# Fitting an antibody to an antibiotic biosynthesis monooxygenase

The target is an antibiotic biosynthesis monooxygenase from Planctomycetaceae, or possibly one domain of it. The site spans helices, loops and a little strand, mixing prolines and leucines with several glutamates and an arginine.

Target sequence: MALSELHPLAQEVSAQLGDHQGEFHMLVRFQVRNEHGPQLLNAFKTPITETRKEEGNIGYRVVQLATSQETFVVLEHWRNLAALDSHLKQPYLATLLDNLEPILTEPPAVDVFIEK

The binder is an antibody Fv, starting from: VH: EVQLQQFGAELVKPGASVKISCKASGYTFTKFGMDWVKQSHGKSLEWIGDIYPGDGNTVYNQKFKGKATLTVDKSSSTAYMELRSLTSEDTAIYYCARGYKYMMDHWGQGTSVTVSS VL: DIVMTQSPSSLSVSAGEKVTMSCKSSQSLFDLVFNKNFLAWYQQKPGQPPKLLISGASNRYSGVPDRFTGSGSGTDFTLTISSVQAEDLAVYYCQNEYSRIPTFGAGTKLELK

The two are predicted to dock like this:
């Protein structure tokens, strides 16, 4: 698939992976006000279920920082870049982001990891 | 109808403090942040900070830490900003604004603070 | 802090003319996760507080006439008024809605000839 056809996040991940092919992990951090934690968790219920059904998804979990009720991280494990790109274009992800946008207190942060 | 009521003018002496108010109506006060913005005469807008009335948490622009203190009274749906150790540099119009999705969708009419000896 | 630079500082045009003004940010306001730009435009008429016109770079706020168009991406944004009306006399500010600390441009003043 041509680079220009990838979702912008997938393009960034491609750039960070360089020559690496195959599996990688992502951590996506979301910050919310303390009272919005339940709303965030509720918004993730369908995306968690549907994402785990994707053939290219190896793992997808939402966790909360043990020392802060305001910090949530999505632990993601993908078979390859194409799997991530397909995921980013799903309708349930668009719905998730619409639900999260009004409650986030800062832009999401993304870290990409290669398993050693 | 969302309304943010501010009173129009405060005249204060250098070194003093002033506490200005912003009374909200027409929405659930605890579900939106309240932002404060400074506008010096003929100048651009400077964000001072916000407070979330639901939990009282504040974030300040570093420039205004130690200068401004933001508080709320949930029972009266009123936000307050106290400015301390006033100097002529603090002469400005101060707006409150309701925060929503990283922007300020409703603004009060502003309170003019004049610092003079 | 994200620095917002607006140009020109002032414009003088005739009623009915098209007006374009620029806002540039010191870093990208594009969010890769949301796949959208986080830039707002405000209108401030003389003696009034600012009013929200545009959010998300291009989304008109409720009640804003469709002669107002926001466009651009990344670091370069434009507000266009397709046919200026007398009531459009104001200062227009862009605002970074991307970072936790909002910052504003210095404004573009629109005057009618």
């Amino acid at each position: 698939m041509a680079l220009s056809e990838l979702h912008p996040l997938a393009q960034e991940v491609s750039a960070q992976l360089g020559d690496h092919q195959g599996e990688f992990h992502m951590l996506v951090r979301f910050q919310v006000r303390n009272e919005h934690g339940p709303q965030l968790l509720n918004a993730f219920k369908t995306p968690i279920t549907e994402t785990r059904k994707e053939e290219g998804n190896i793992g997808y979990r939402v966790v909360q920082l043990a020392t802060s009720q305001e910090t949530f991280v999505v632990l993601e494990h993908w078979r390859n870049l194409a799997a991530l790109d397909s995921h980013l274009k799903q309708p349930y992800l668009a719905t998730l982001l619409d639900n999260l946008e009004p409650i986030l207190t800062e832009p999401p942060a993304v870290d990409v990891f290669i398993e050693k | 109808e969302v309304q943010l009521q501010q009173f129009g003018a405060e005249l204060v002496k250098p070194g003093a403090s002033v506490k200005i108010s912003c009374k909200a109506s027409g929405y659930t006060f605890t579900k939106f942040g309240m932002d404060w913005v400074k506008q010096s005469h003929g100048k651009s807008l400077e964000w001072i900070g916000d407070i979330y009335p639901g939990d009282g948490n504040t974030v300040y622009n570093q420039k205004f830490k130690g200068k401004a203190t933001l508080t709320v009274d949930k029972s009266s749906s009123t936000a307050y900003m106290e400015l301390r150790s006033l100097t002529s540099e603090d002469t400005a119009i101060y707006y409150c604004a309701r925060g929503y999705k990283y922007m300020m969708d409703h603004w009060g009419q502003g309170t003019s603070v004049t610092v003079s000896s | 802090d994200i620095v917002m630079t607006q140009s020109p500082s002032s414009l003088s045009v005739s009623a009915g003319e098209k007006v374009t003004m620029s806002c540039k940010s010191s870093q990208s306001l594009f969010d890769l996760v949301f796949n959208k730009n986080f830039l707002a435009w405000y209108q401030q008429k003389p003696g009034q507080p600012p009013k929200l016109l545009i959010s998300g770079a291009s989304n008109r706020y409720s009640g804003v006439p469709d002669r107002f168009t926001g466009s651009g991406s990344g670091t370069d944004f434009t507000l266009t008024i397709s046919s200026v009306q007398a009531e459009d006399l104001a200062v227009y500010y862009c605002q970074n809605e991307y970072s936790r600390i909002p910052t504003f441009g210095a404004g573009t003043k629109l005057e009618l000839k």

All structures and binding effects here are computed, not measured. Numbering runs sequentially along each chain, and binder residues are marked heavy or light. Each step modifies the current lead, the best design so far, and is compared with it.

## Light CDR1 around target Pro8 and Glu101

Step 1. Does the predicted grip weaken or strengthen with leucine in place of heavy Tyr102, arginine in place of heavy Met103, tyrosine in place of light Phe34 and leucine in place of light Tyr98?

Result: It weakens, so the starting design remains the lead. Heavy Arg103 gains a salt bridge to target Glu101, and light Tyr34 adds hydrogen bonds to the backbone of target Leu97 and Glu101. These gains leave the loss unexplained, though heavy Leu102 brushes less of the target than tyrosine does.

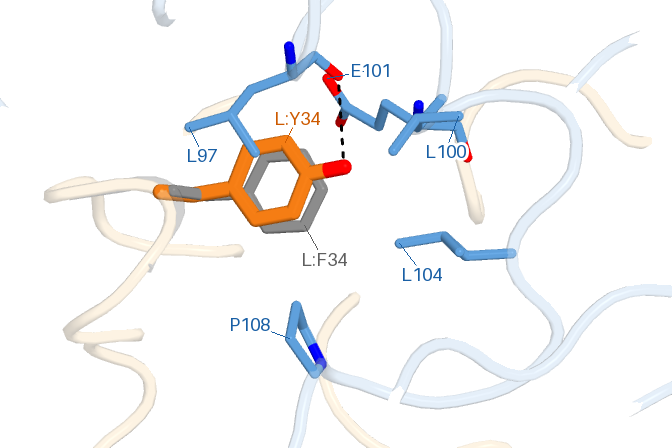
Tyrosine in place of light Phe34, old side chain gray and new orange, with target Leu97, Leu100, Glu101, Leu104 and Pro108 in blue. These views use one predicted model apiece and draw its polar contacts as dashes; the text goes by what most predictions agree on, which may be fewer bonds.

Step 2. Does threonine in place of light Leu32 give a tighter hold?

Result: Seemingly not; the predicted grip stays similar, and leucine is kept. Both side chains rest against target Pro8, Leu9 and Glu12, suggesting that this spot tolerates some polarity.

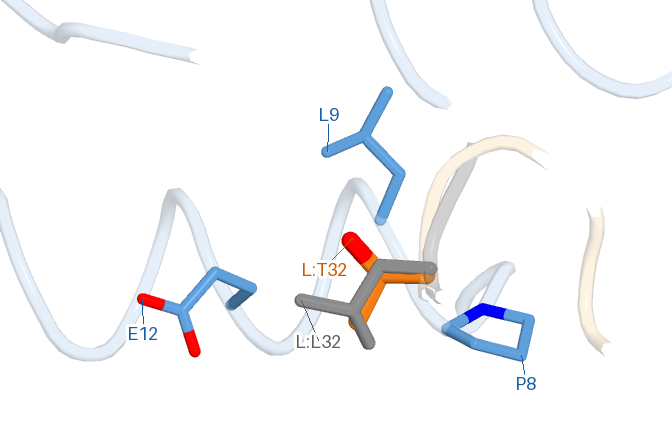
Threonine in place of light Leu32, beside target Pro8, Leu9 and Glu12.

Step 3. Is binding better or worse with alanine in place of heavy Gly54, glutamine in place of light Leu32, tyrosine in place of light Lys36 and glycine in place of light Arg100?

Result: Far worse in the prediction, and the set is dropped. The variant cannot be placed reliably, so its contacts are unknown. Tyrosine cannot reproduce the salt bridge from light Lys36 to target Glu101, but any of the substitutions could contribute.

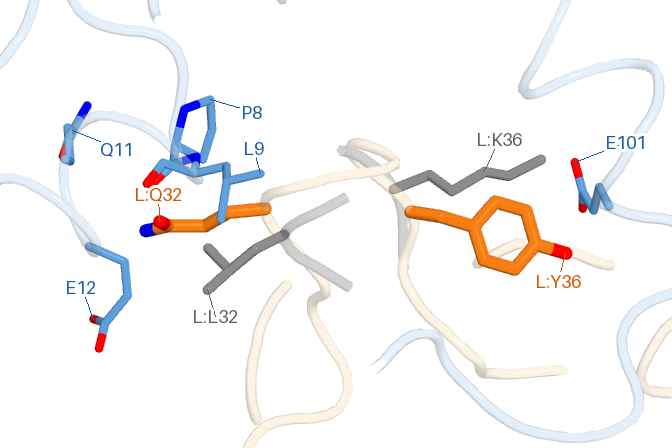
Light Gln32 and Tyr36 overlaid on the lead's pose, near target Pro8, Leu9, Glu12 and Glu101.

Step 4. How does histidine in place of light Lys36 alter the interaction?

Result: The computed interaction is greatly diminished, so lysine stays. No dependable pose emerges. Histidine is shorter and mostly neutral, so it probably cannot maintain the bridge to target Glu101.

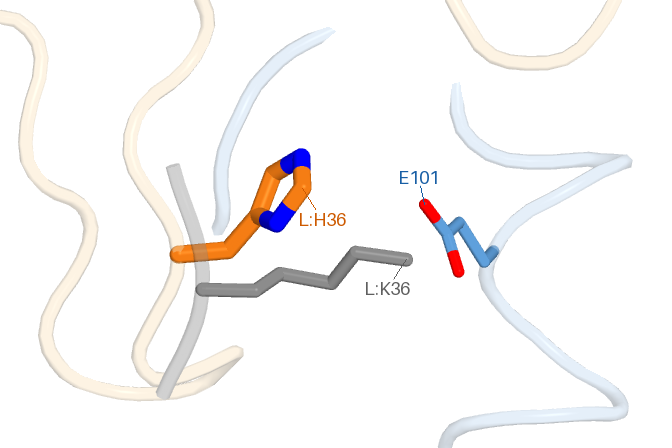
Histidine in place of light Lys36, with target Glu101.

Step 5. Is glutamine in place of light Lys36 a predicted improvement?

Result: No, a large step backward, and again lysine stays. The binding geometry is uncertain. Glutamine can donate hydrogen bonds but carries no charge, suggesting that polarity alone does not satisfy target Glu101.

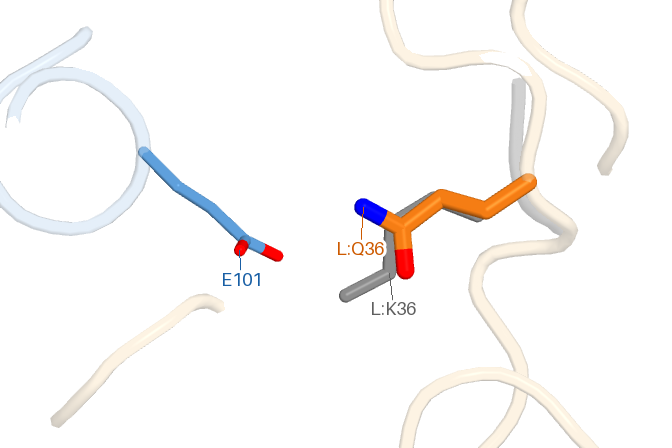
Glutamine in place of light Lys36, with target Glu101.

Step 6. Does the grip weaken or strengthen with isoleucine in place of heavy Tyr52, valine in place of heavy Tyr102, proline in place of light Phe30 and serine in place of light Lys36?

Result: The modelled grip weakens sharply, and the lead stands. The pose is unresolved. Besides the lysine, this variant gives up heavy Tyr52, which lies against target Arg33 and hydrogen-bonds to target Glu35, and the light Phe30 ring on target Pro8.

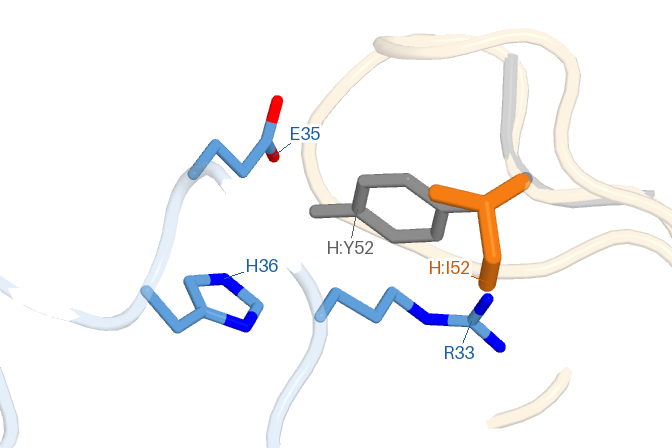
Isoleucine in place of heavy Tyr52, overlaid on the lead's pose near target Arg33, Glu35 and His36.

Step 7. Is the hold tighter with methionine in place of light Val33 and tyrosine in place of light Lys36?

Result: Seemingly not; the predicted grip loosens greatly, and neither is kept. There is no trustworthy pose to show whether methionine preserves valine's contact with target Pro108. Given the single substitutions above, losing the lysine could be explanation enough.

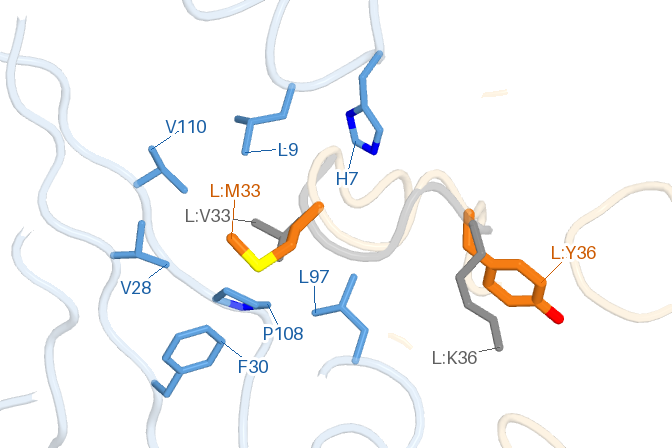
Light Met33 and Tyr36, with target residues including Leu9, Val28, Leu97 and Pro108.

## Heavy CDR2 and the target's proline pair

Step 8. Does tyrosine in place of heavy Asp55 leave binding better or worse?

Result: Far worse, as computed, so aspartate stays. It sits near the like charge of target Glu70, yet replacing it leaves no convincing pose. The contacts do not explain this; perhaps the loop needs aspartate for its shape or cannot fit a ring.

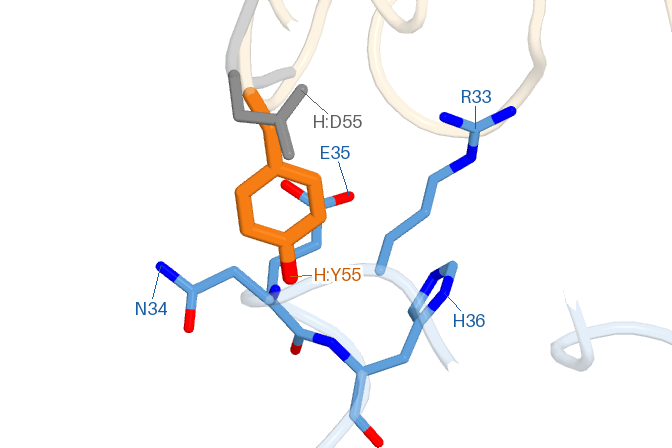
Tyrosine in place of heavy Asp55, overlaid on the lead's pose near target Arg33, Asn34, Glu35 and His36.

Step 9. How do isoleucine in place of light Val33 and phenylalanine in place of light Tyr98 alter the interaction?

Result: The predicted interaction is diminished, and both are discarded. The original residues lie against target Pro108 and Pro107, respectively, while the variant's placement is unclear. Only a methyl is added and a hydroxyl removed, so the fit here may be exacting.

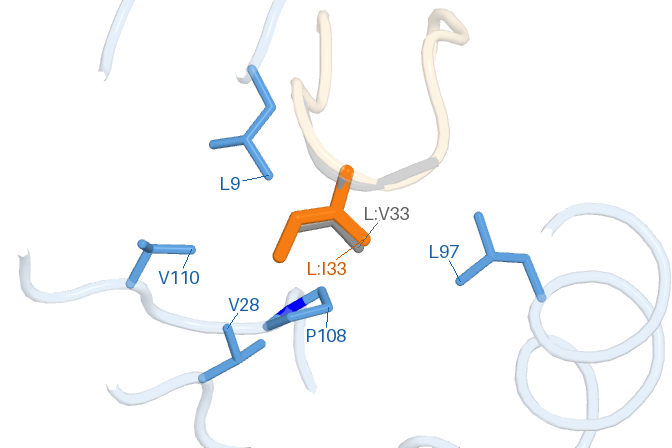
Isoleucine in place of light Val33, with target Leu9, Val28, Leu97, Pro108 and Val110.

Step 10. Is the lead improved by glutamine in place of heavy Tyr52, serine in place of heavy Lys101, glycine in place of light Leu32 and isoleucine in place of light Phe34?

Result: No, predicted binding falls steeply, and the lead is unchanged. In the lead, heavy Lys101 touches target Pro102, and light Phe34 nestles among target Leu97, Glu101, Leu104 and Pro108. Smaller side chains throughout plausibly cost packing, though no reliable pose confirms it.

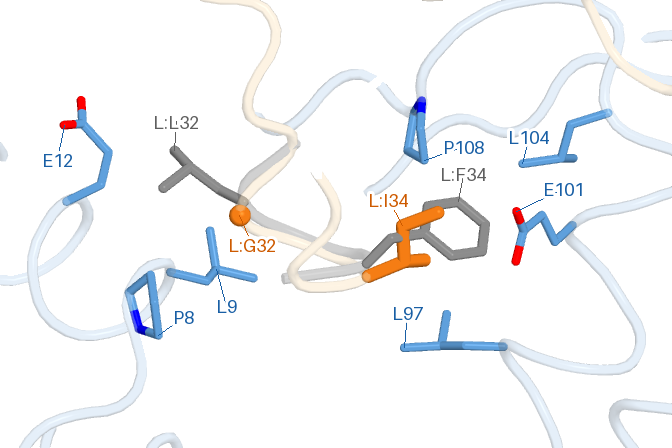
Light Ile34 and Gly32 overlaid on the lead's pose, near target Pro8, Leu9, Leu97, Leu104 and Pro108.

Step 11. Do phenylalanine in place of light Asp31 and threonine in place of light Val33 weaken or strengthen the grip?

Result: They greatly weaken the computed grip and are dropped. The aspartate only grazes target Pro107 and Pro108, and the new contacts are uncertain. A ring might crowd the loop, or threonine's hydroxyl might suit valine's nonpolar surroundings poorly.

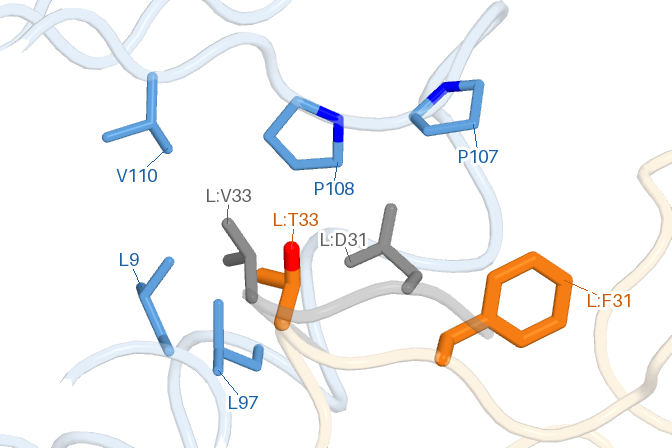
Light Thr33 and Phe31, with target Leu9, Leu97, Pro107, Pro108 and Val110.

Step 12. Is the hold tighter with glutamine in place of heavy Tyr52, threonine in place of light Asp31, arginine in place of light Phe34 and isoleucine in place of light Phe38?

Result: Seemingly not; the modelled grip is far looser, and nothing carries forward. No clear pose emerges. Losing aromatic packing, including that of light Phe38 on target Glu101, is a plausible cause.

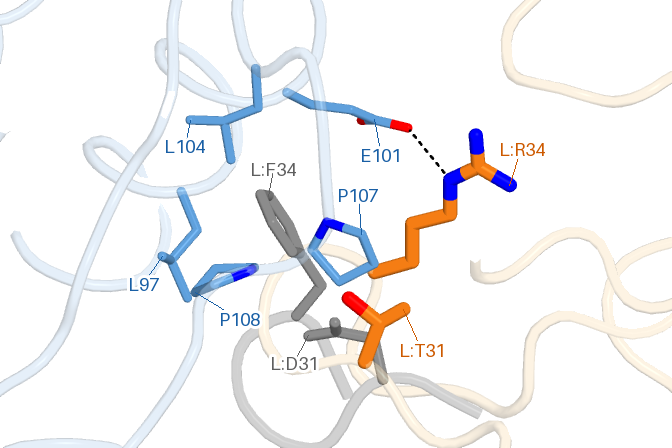
Light Arg34 and Thr31, with target Leu97, Glu101, Leu104, Pro107 and Pro108.

Step 13. Is binding better or worse with glycine in place of heavy Tyr52, lysine in place of heavy Tyr102, tyrosine in place of light Phe34 and isoleucine in place of light Lys36?

Result: Far worse by prediction, so the starting design still leads. The pose is doubtful, but glycine cannot supply tyrosine's hydrogen bond to target Glu35, nor isoleucine the bridge to target Glu101.

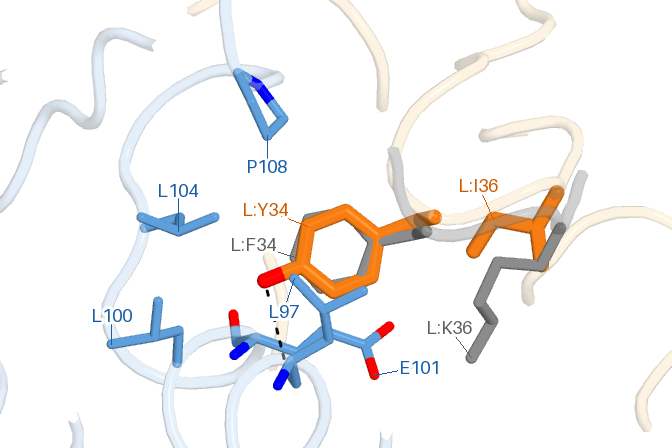
Light Tyr34 and Ile36, with target Leu97, Leu100, Glu101, Leu104 and Pro108.

## The charged rim and neighboring light-chain loops

Step 14. How does lysine in place of heavy Asn57 alter the interaction?

Result: The predicted interaction is greatly enhanced, and this becomes the current lead. Asparagine makes no lasting target contact, whereas lysine forms a salt bridge with target Glu70. The substitution acts alone, and its added reach and positive charge likely explain the gain.

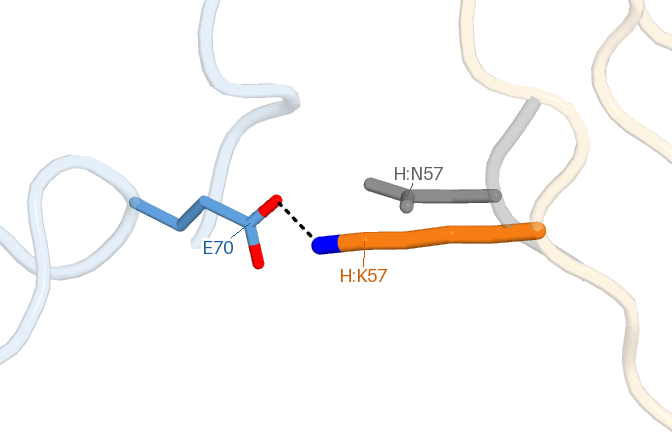
Lysine in place of heavy Asn57, with target Glu70.

Step 15. Is the lead improved by aspartate in place of heavy Gly33, lysine in place of heavy Gly54, asparagine in place of light Asp31 and leucine in place of light Asn35?

Result: Yes, a predicted improvement, and all four carry forward. Where the glycines make no stable contact, heavy Asp33 forms a salt bridge with target Arg33, and heavy Lys54 another with target Glu35. Light Asn31 settles against target Pro107 and hydrogen-bonds to the target Pro108 backbone, while light Leu35 keeps target Pro8 and adds His7.

Elsewhere, light Phe30 leaves target Pro8, light Phe38 shifts from target Glu101 to Pro107, and heavy Tyr102 loses a hydrogen bond to the target Glu106 backbone. Charge pairing probably helps, but no single substitution can claim the gain.

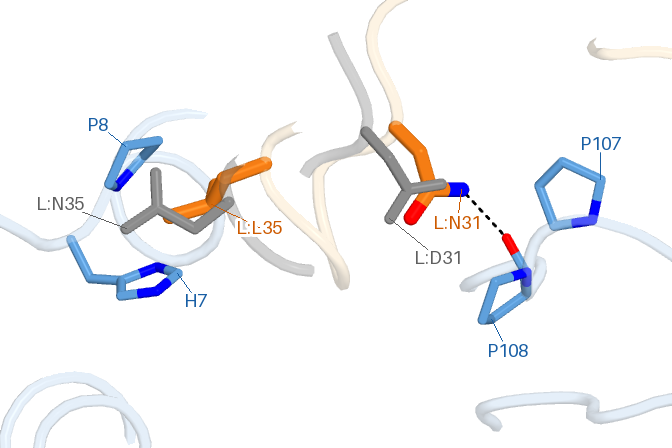
Light Leu35 and Asn31, with target His7, Pro8, Pro107 and Pro108.

Step 16. Does tyrosine in place of both light Leu32 and light Phe38 weaken or strengthen the grip?

Result: It strengthens the computed grip, and both join the lead. Light Tyr32 retains the contacts with target Pro8, Leu9 and Glu12 and adds a hydrogen bond to that glutamate. Light Tyr38 stays on target Pro107, and heavy Tyr102 regains its backbone hydrogen bond. Either substitution, or both, may be responsible.

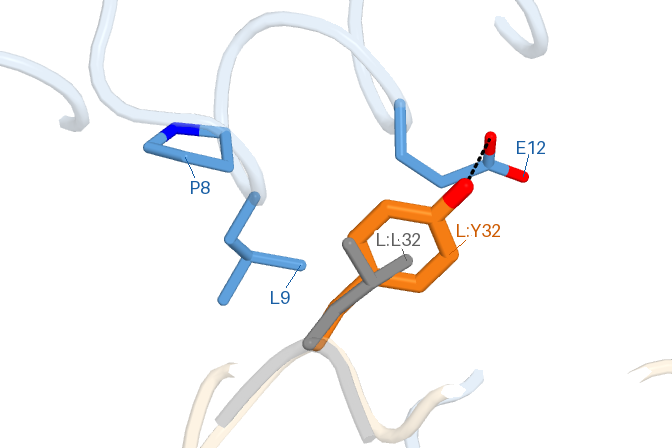
Tyrosine in place of light Leu32, with target Pro8, Leu9 and Glu12.

Step 17. Is the hold tighter with asparagine in place of heavy Asp33, leucine in place of light Val33, valine in place of light Tyr38 and tryptophan in place of light Tyr98?

Result: Seemingly not; the predicted grip loosens greatly, and the set is rejected. The salt bridge to target Arg33 becomes a hydrogen bond, and light Leu33 trades target Leu97 for Leu9. Light Val38 and Trp98 only skim target Pro107, and light Asn31 loses its hold on both prolines. These losses probably add up.

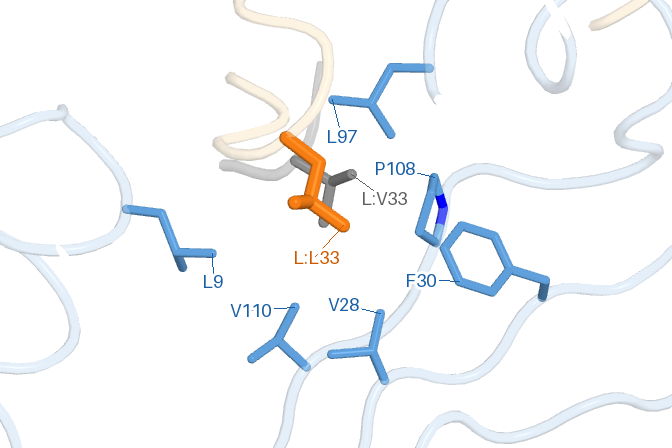
Leucine in place of light Val33, with target residues including Leu9, Val28, Leu97 and Pro108.

## The whole interface

The best design comes from step 16, with a confidently modelled interface and far better predicted binding than the start. It carries heavy Asp33, Lys54 and Lys57, plus light Asn31, Tyr32, Leu35 and Tyr38.

Its sequence: VH: EVQLQQFGAELVKPGASVKISCKASGYTFTKFDMDWVKQSHGKSLEWIGDIYPKDGKTVYNQKFKGKATLTVDKSSSTAYMELRSLTSEDTAIYYCARGYKYMMDHWGQGTSVTVSS VL: DIVMTQSPSSLSVSAGEKVTMSCKSSQSLFNYVFLKNYLAWYQQKPGQPPKLLISGASNRYSGVPDRFTGSGSGTDFTLTISSVQAEDLAVYYCQNEYSRIPTFGAGTKLELK

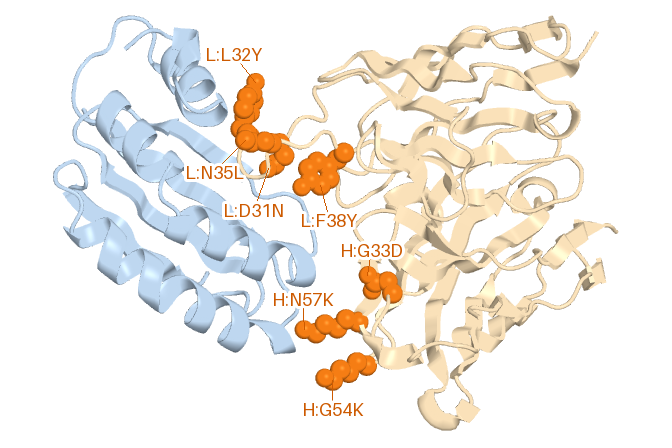
The final complex, target pale blue and binder pale orange, with side chains that differ from the start as orange spheres.

The predictions favor matched charges, most clearly light Lys36 opposite target Glu101 and heavy Lys57 opposite target Glu70. Heavy Asp33, Tyr52 and Lys54 engage target Arg33 and Glu35, though their support comes only from grouped substitutions.

They also favor close packing on the target's prolines and leucines: compact light Val33 and aromatic light Phe34 at target Leu97 and Pro108, and the rings of light Tyr38, light Tyr98 and heavy Tyr102 around target Pro107. Light Asn31 and Tyr32 combine packing with hydrogen bonds.

The predictions argue against neutral replacements for light Lys36, tyrosine in place of heavy Asp55, and stripping several aromatic contacts at once.